A minibinder against a bacterial pleckstrin homology domain

A glutamate stands on the exposed face of a β-sheet, a negative charge right beside a patch of alanine, valine and isoleucine. The sheet belongs to a pleckstrin homology domain-containing protein from Paenibacillus, and a 69-residue helical minibinder is modelled lying across it. All structures and changes in binding described here come from computation on predicted interfaces, not from measurement.

Target sequence: MADKFQFNVKVNPAVAMALIKDGMGTGAELLHEELNNVGEGRMIGTLVYERYFLRSGNQAAMVIIADNLQGVCNIRLISAGSSNSMIFKVDWGAGRSFASSVAKILSEYTIE

Starting binder: DDDDEDDEERREIWAEVLEVVLEFFPDLSIDFDDVLEAFSEIDDTEDFVRFLINFIRLAQKYQIALIER

Backbone model:
Amino acid sequence: MADKFQFNVKVNPAVAMALIKDGMGTGAELLHEELNNVGEGRMIGTLVYERYFLRSGNQAAMVIIADNLQGVCNIRLISAGSSNSMIFKVDWGAGRSFASSVAKILSEYTIE
Amino acid sequence: DDDDEDDEERREIWAEVLEVVLEFFPDLSIDFDDVLEAFSEIDDTEDFVRFLINFIRLAQKYQIALIER
């Protein structure tokens, strides 16, 4: 089952994406990165990540969509993992851990 | 054998992601079951991610077009 997280941040999508990439480092494989400028400081961007957990053989995927089309930068995270339901029940899951890493990276910029 | 199991697991993971991605673009007048069916017909594991990326790009293009007009 995929998990969905959504929150707002006080930086624009380009800055948010740069912070995510810097914080993720080489811990996950970046499969796609795209940023579209629509003018007047409005942007919409996408990051697509995949991670392999060598000890368990599990996989996790994450899509991040960042846009400030409505004014404030909204971050939408989607994550899924191969053993997500059992892992999530024990407070450390492949998919949940992956999404939590992004939320932590952005935590000091998060509004609300 | 291990590659085949990994491919099926990867397909399931990305299918779950696609289901949620469809919810991010409710203004698209498309049948979500048709999109998921098209995804299920993909054989090449490298194309799972490509399908998802292309869908997101098209959906965002529609979203941007609505704002500009």

The glutamate is the target's E50. Helix 1 of the binder meets it with R10 and W14, then runs over the target's A61, V63 and I78 toward K4 and R76. Helix 3 covers the neighbouring stretch, including the target's H32, E34, I44 and L69. Every replacement is in the binder, and each mutant is built on and compared with the running best, initially the starting design.

The first mutant, R10L in helix 1, is predicted to be neutral. The arginine forms a salt bridge with the target's E50, whereas the leucine rests against Q59, and binder W14 also loses its hydrogen bond to E50. Either these polar contacts are worth little or the new packing makes up for them. R10 stays.

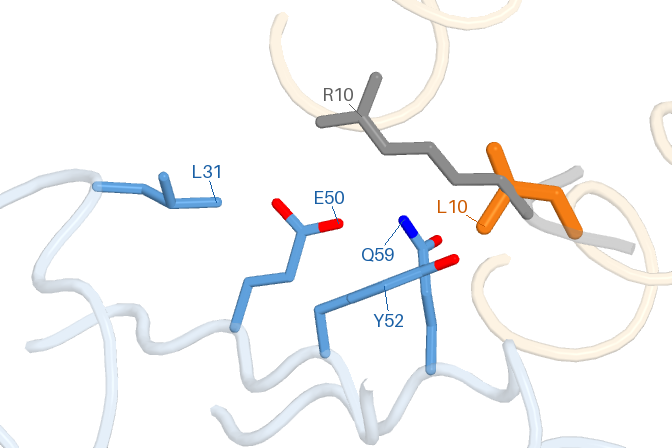
R10L near target E50 and Q59, with the old side chain gray, the new one orange and target residues blue. Throughout, dashed lines are the polar contacts of just the one model drawn; the text follows the consensus of the predictions, so the two can differ.

With V17W+I53T, the modelled interface deteriorates sharply. V17 in helix 1 had lain against the target's V63 and I78, and I53 in helix 3 against H32. The mutant cannot be placed reliably, so there are no new contacts to read. Crowding by tryptophan is plausible, but the threonine may contribute.

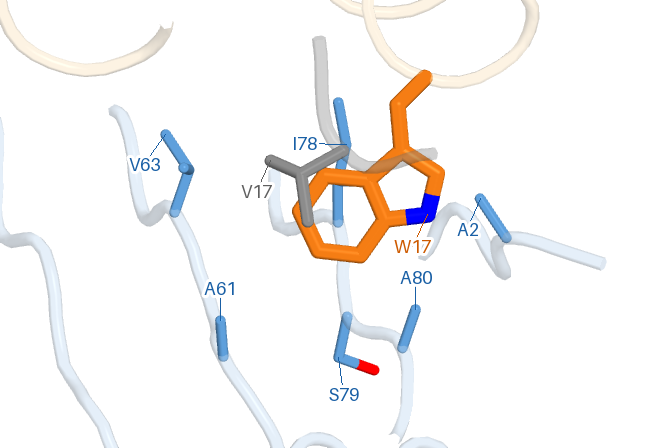
V17W with target A61, V63, I78 and A80.

V20G, further along helix 1, outperforms the starting design in silico. The valine sat on the target's K4 and I78, which the glycine only grazes. Meanwhile binder V17 reaches A61, V21 moves from I78 to V63, and F24 picks up L77. Glycine usually destabilizes a helix, but here removing a side chain may let the helix settle better on the sheet. This becomes the running best.

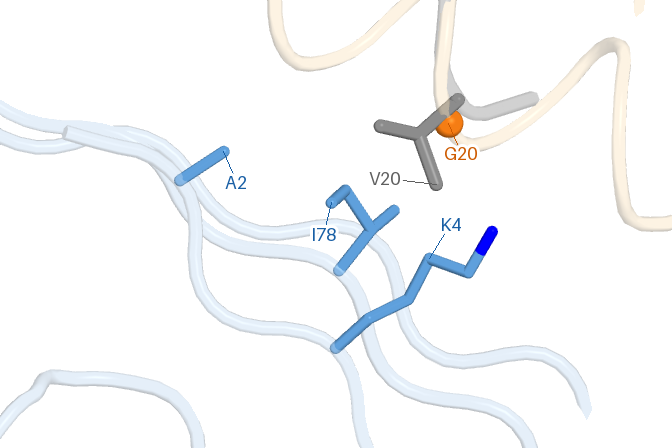
V20G beside target A2, K4 and I78.

F24Y+I53V+R57K+I67K is inferior by the score. At the end of helix 1, Y24 hydrogen bonds to the backbone of the target's F5 and L77, but lacks the phenylalanine's packing on L77 and its backbone bond to R76. In helix 3, V53 still touches H32, K57 keeps the salt bridge to E34, and K67 adds Q70 and a bond to the L69 backbone. Burying polar groups may cost more than the new bonds repay, though no single replacement can be blamed.

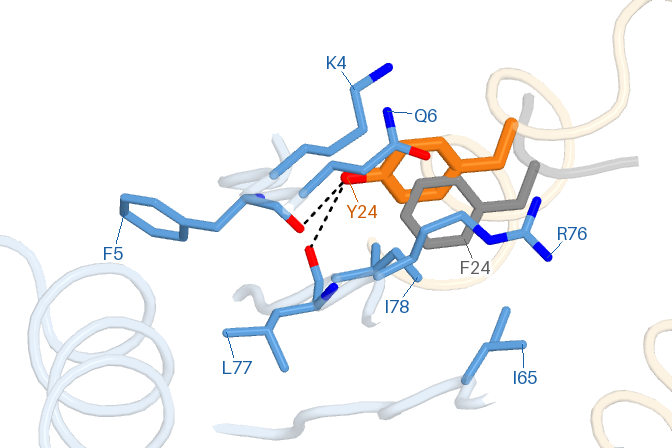
F24Y among target K4, F5, R76, L77 and I78.

E16Y+G20W, both in helix 1, is expected to be a much weaker binder. Y16 trades the glutamate's contact with target A80 for A2 and I78, and W20 presses on K4 and I78. The whole binder shifts, and R10, I13 and W14 lose their holds on E50, Q59 and L31, respectively. The added bulk probably levers the helix out of position.

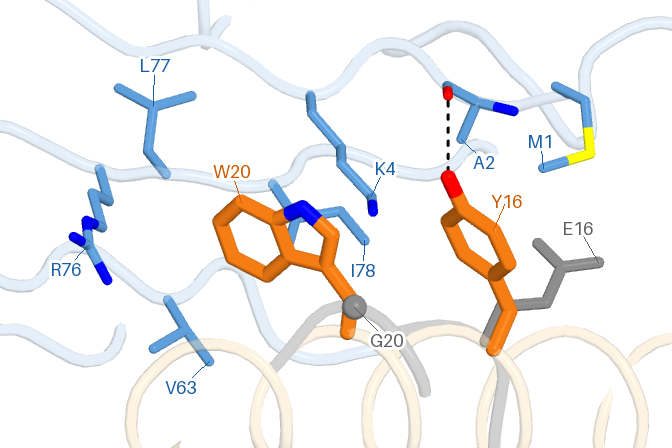
E16Y and G20W near target A2, K4 and I78.

The modelled interface improves with D6I+R10W+W14Y+V17I, all in helix 1. I6 brushes the target's Q59, where the aspartate had no steady partner. W10 gives up the salt bridge and spreads over E50, Q59 and A60. Y14 covers less than the tryptophan, losing L31 and V48, but keeps A61 and hydrogen bonds to E50. I17 extends the valine's contacts with A61 and V63 to I78 and A80, suggesting a snugger hydrophobic fit. The credit cannot be divided, and all four enter the running best.

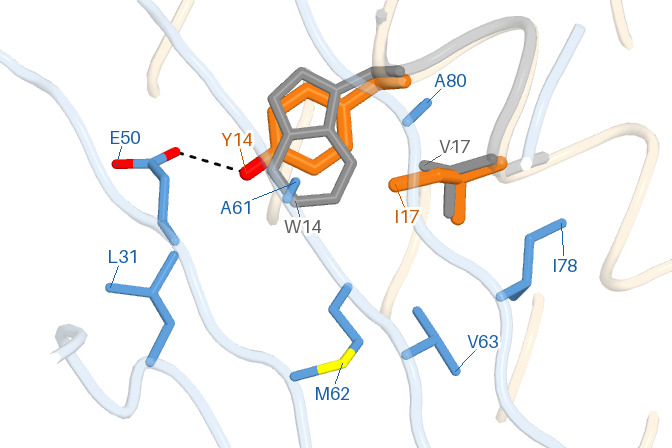
V17I and W14Y with target E50, A61, V63, I78 and A80.

I17W on its own is predicted to be strongly deleterious. The tryptophan keeps the target's A61, I78 and A80 and adds S79, but leaves V63. The binder is displaced, and its W10 comes away from E50, Q59 and A60. This spot seems to have room for a branched aliphatic side chain but not an indole, which also fits the earlier mutant containing V17W.

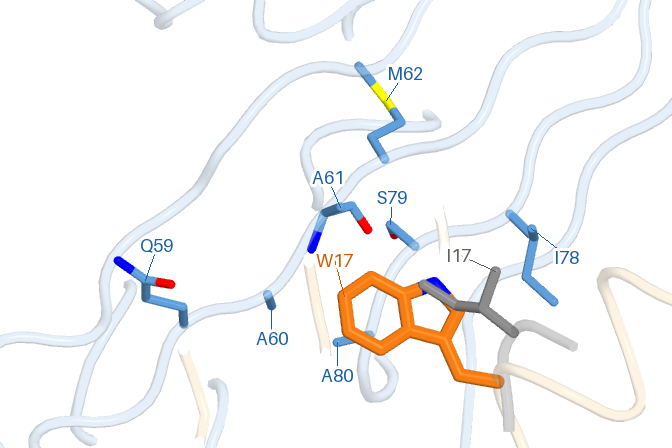
I17W against target A61, I78, S79 and A80.

Y14F+F24W+I53H+R57L underperforms by a wide margin in silico. F14 stays on the target's A61 but has no hydroxyl to offer E50. W24 adds I65 while losing the backbone bond to R76. In helix 3, H53 hydrogen bonds to H32 and E34, but L57 forfeits the E34 salt bridge and hardly reaches the target. The lost polar contacts are reasonable suspects, though none is tested alone here.

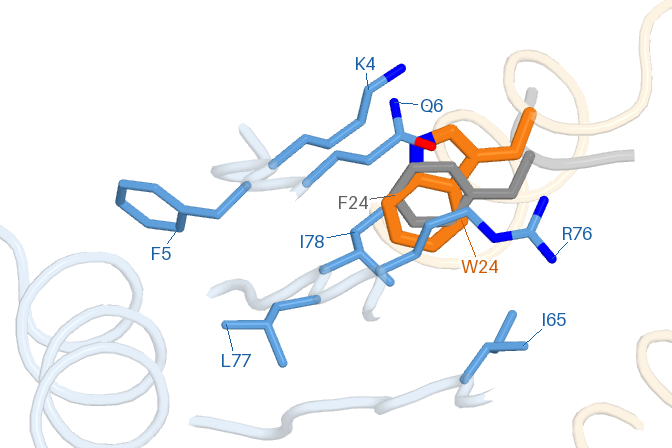
F24W among target K4, I65, R76, L77 and I78.

E9R+F25Y is superior by the score. In helix 1, the glutamate touched only the target's S82, while the arginine also lies along Q59, and binder I6 gains a backbone hydrogen bond to Q59. In the loop after that helix, Y25 moves from I65 to R76, a common partner for aromatic rings. Binder F24 loses its backbone bond to R76 and V49 leaves L31, but the gains apparently outweigh this. Both replacements are carried forward.

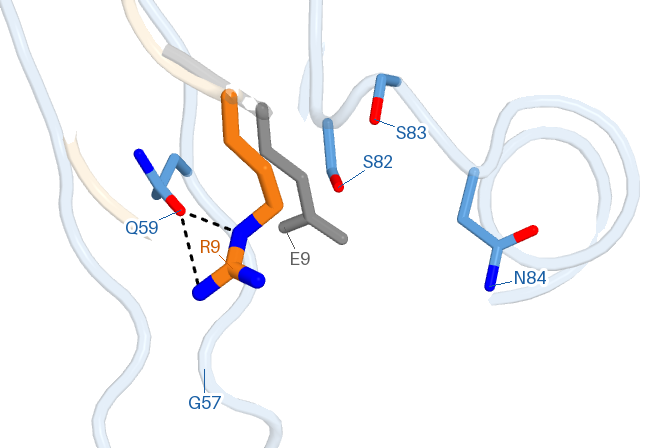
E9R beside target Q59, S82 and N84.

D1N leaves the modelled interface essentially unchanged. Neither aspartate nor asparagine at the binder's N-terminus has a lasting contact with the target, so this charge seems unimportant. The running best keeps D1.

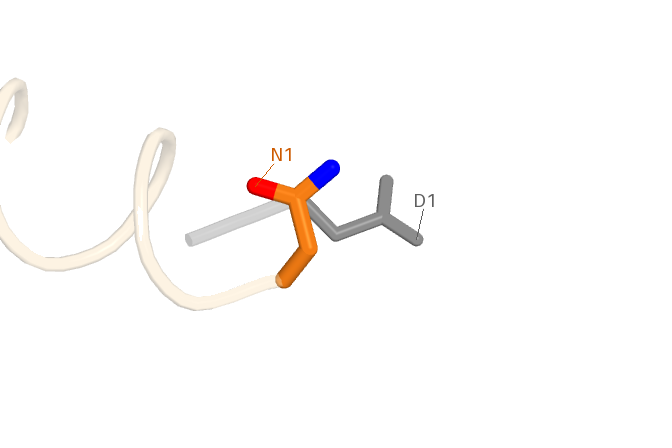
D1N, with no target residue close enough to be drawn.

I13Q, in helix 1, is expected to be a weaker binder. The isoleucine nestles among the target's Q59, A61, A80, G81 and S82. Glutamine occupies nearly the same place, exchanging S82 for A60, but binder I6 and R9 lose contacts with Q59, and W10 with A60. An amide probably suits this floor of alanines and glycine poorly, since it is buried without an evident hydrogen-bond partner.

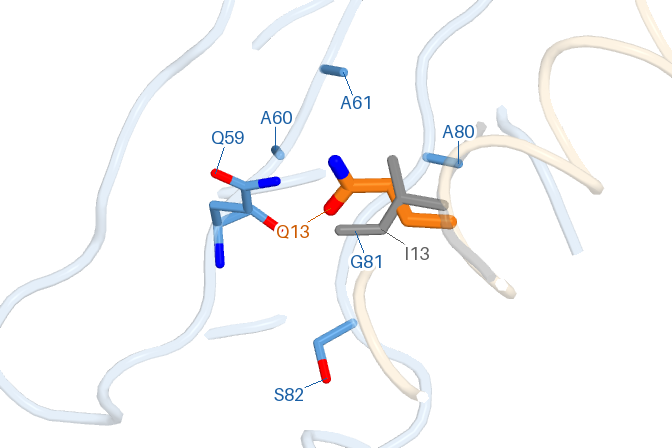
I13Q over target Q59, A61, A80 and G81.

E12D+Y14K, also in helix 1, is far inferior by the score. Position 12 has no steady target contact before or after. The tyrosine had touched the target's E50 and A61 and hydrogen bonded to E50, whereas the lysine holds on to nothing, despite a charge that should complement the glutamate. Losing the ring is the likelier cause, although aspartate could also weaken the helix.

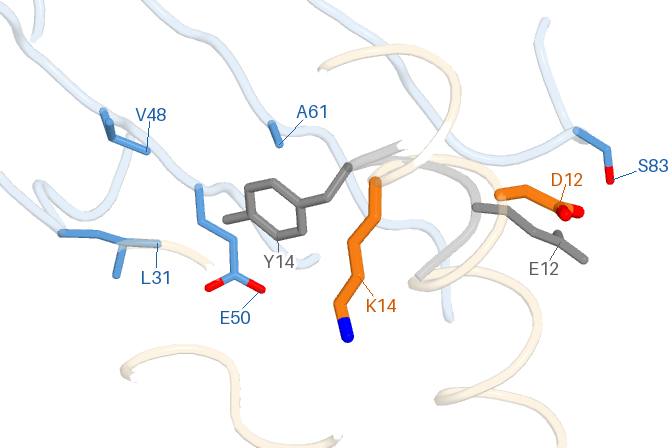
Y14K and E12D, with target V48, E50 and A61.

E16D+I64L is predicted to be beneficial. In helix 1, D16 keeps the packing and backbone hydrogen bond with the target's M1 but no longer reaches A80. In helix 3, L64 rests on V38, where the isoleucine touched I44 and L69, and binder E68 gains a salt bridge to R42. A better seating of the end of helix 3 could be the reason, but the contacts do not settle it. This mutant is now the running best.

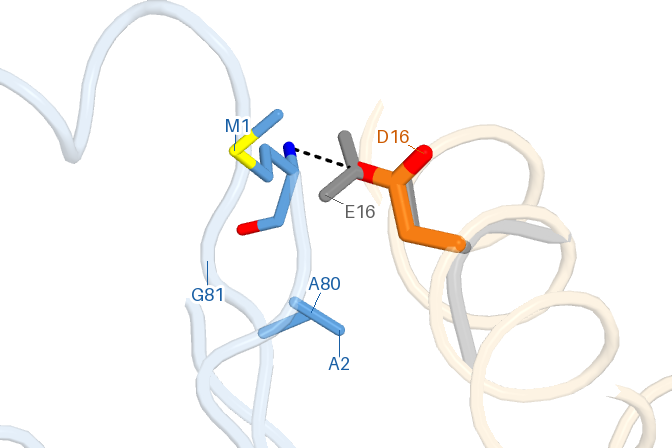
E16D near target M1, A2 and A80.

Y14G+D16N+F24T+Q63G makes the modelled interface deteriorate severely. G14 abandons the target's E50 and A61, and T24 retains only R76, losing K4, Q6 and I78. In helix 3, G63 gives up L69. N16 preserves the bond to M1 and adds A2. Stripping away two aromatic rings probably does much of the harm, and the extra glycines may loosen the helices.

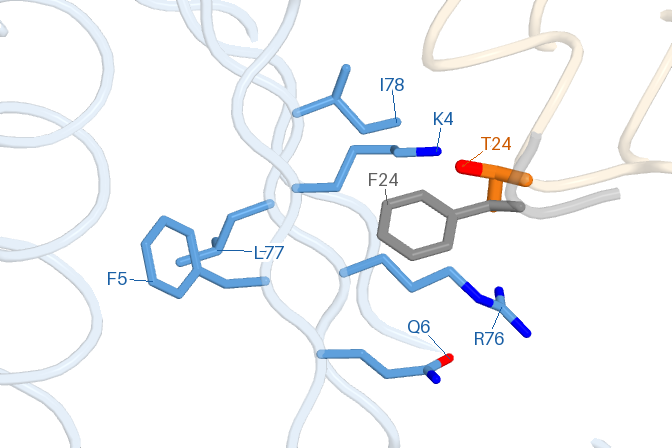
F24T with target K4, Q6, R76 and I78.

L52V+Q63E, both in helix 3, performs about the same as the running best in silico. The shorter V52 almost loses touch with the target's V63. Binder E63 still lies on L69 and gains a salt bridge to R76, but also comes close to the negatively charged D67. The gains and costs may cancel, and neither replacement is kept.

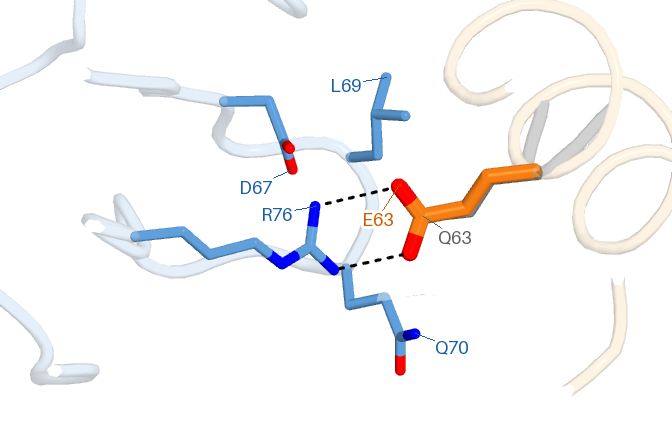
Q63E among target D67, L69 and R76.

R9W+G20P is expected to be a far weaker binder. R9 had hydrogen bonded to the target's Q59 and touched S82, while G20 lay just by K4 and I78. No trustworthy binding position emerges for the mutant. A proline inside helix 1 would break its backbone hydrogen bonding, which is a likely cause, though the tryptophan's share is unknown.

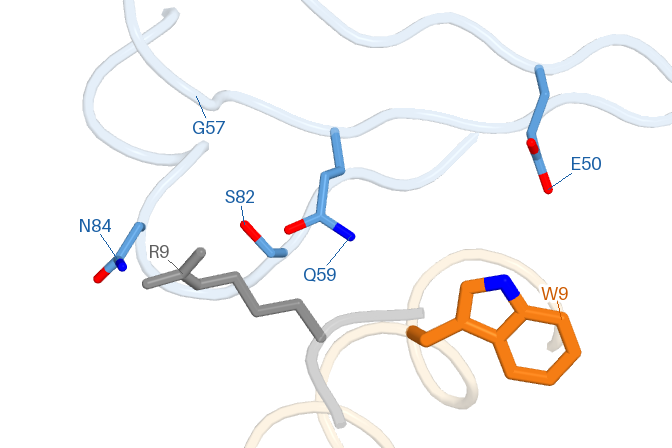
R9W, laid onto the earlier design's pose, near target Q59, S82 and N84.

D1N+I42L makes no real difference by the score. Both are binder loop positions with no persistent target contact in either form, and the small contact changes elsewhere appear to matter little. The running best is unchanged.

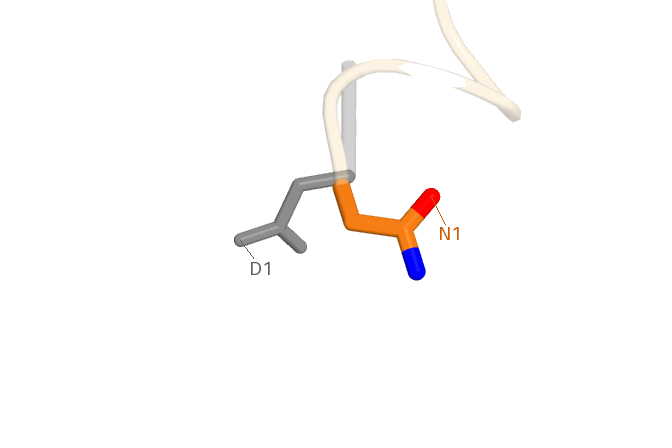
D1N, which has no target residue near enough to show.

With Y25K+L64I, the prediction is strongly deleterious. The loop tyrosine had lain on the target's R76, while the lysine finds no stable partner and may be repelled by that arginine. In helix 3, I64 keeps V38 and adds N36 and I44, yet binder R9, I56 and I67 lose contacts. Since I64 was present in earlier running bests, the lysine is the stronger suspect, but the two are not separated.

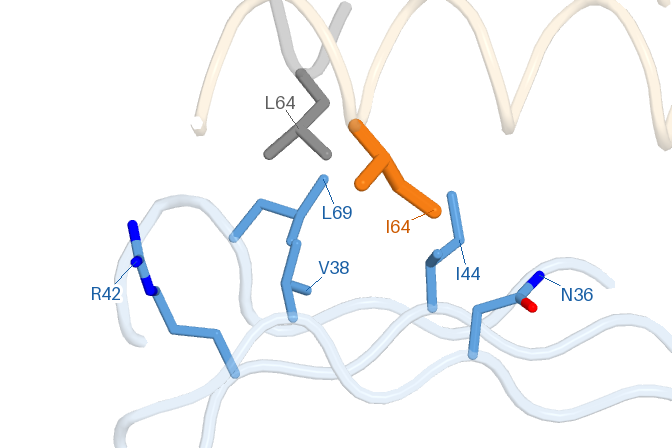
L64I beside target N36, V38 and I44.

The best design overall is therefore the one reached with E16D+I64L. It carries D6I+E9R+R10W+W14Y+E16D+V17I+V20G+F25Y+I64L, has a confidently modelled interface, and is predicted to bind much more strongly than the start.

Final binder: DDDDEIDERWREIYADILEGVLEFYPDLSIDFDDVLEAFSEIDDTEDFVRFLINFIRLAQKYQLALIER

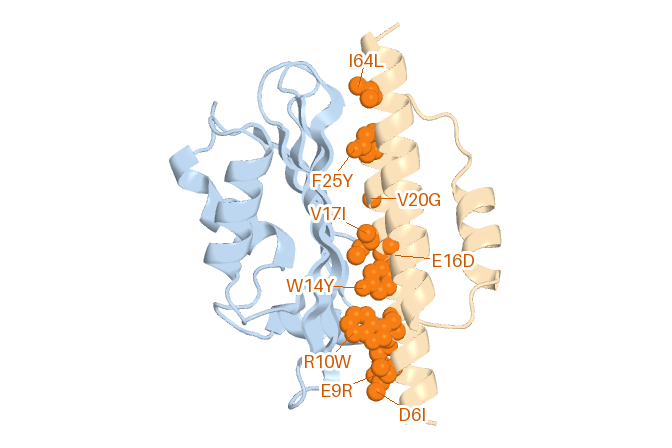
The whole final complex, with the target pale blue, the binder pale orange and the side chains that differ from the start as orange spheres.

For this target, the predictions favor a helix lying close against the sheet. The clearest evidence is for isoleucine at binder position 13, over the target's A61, A80 and G81, a medium-sized aliphatic residue at 17, on V63 and I78, and glycine at 20. Combined replacements suggest aromatic rings on either side: W10 and Y14 around the target's E50, with the tyrosine hydroxyl bonding to it, and F24 and Y25 by R76. Binder R9 along Q59 belongs to the favored set too. Helix 3 supplies packing from I53, I56 and L64, and salt bridges from R57 and E68 to the target's E34 and R42, though their individual worth is untested.

The predictions argue against tryptophan at binder position 17 and glutamine at 13 and, less directly, against bulk or proline at 20 and against lysine or small residues in place of the rings at 14, 24 and 25. On this surface, an extra hydrogen bond or salt bridge seems to count for less than side chains sized to keep helix 1 seated.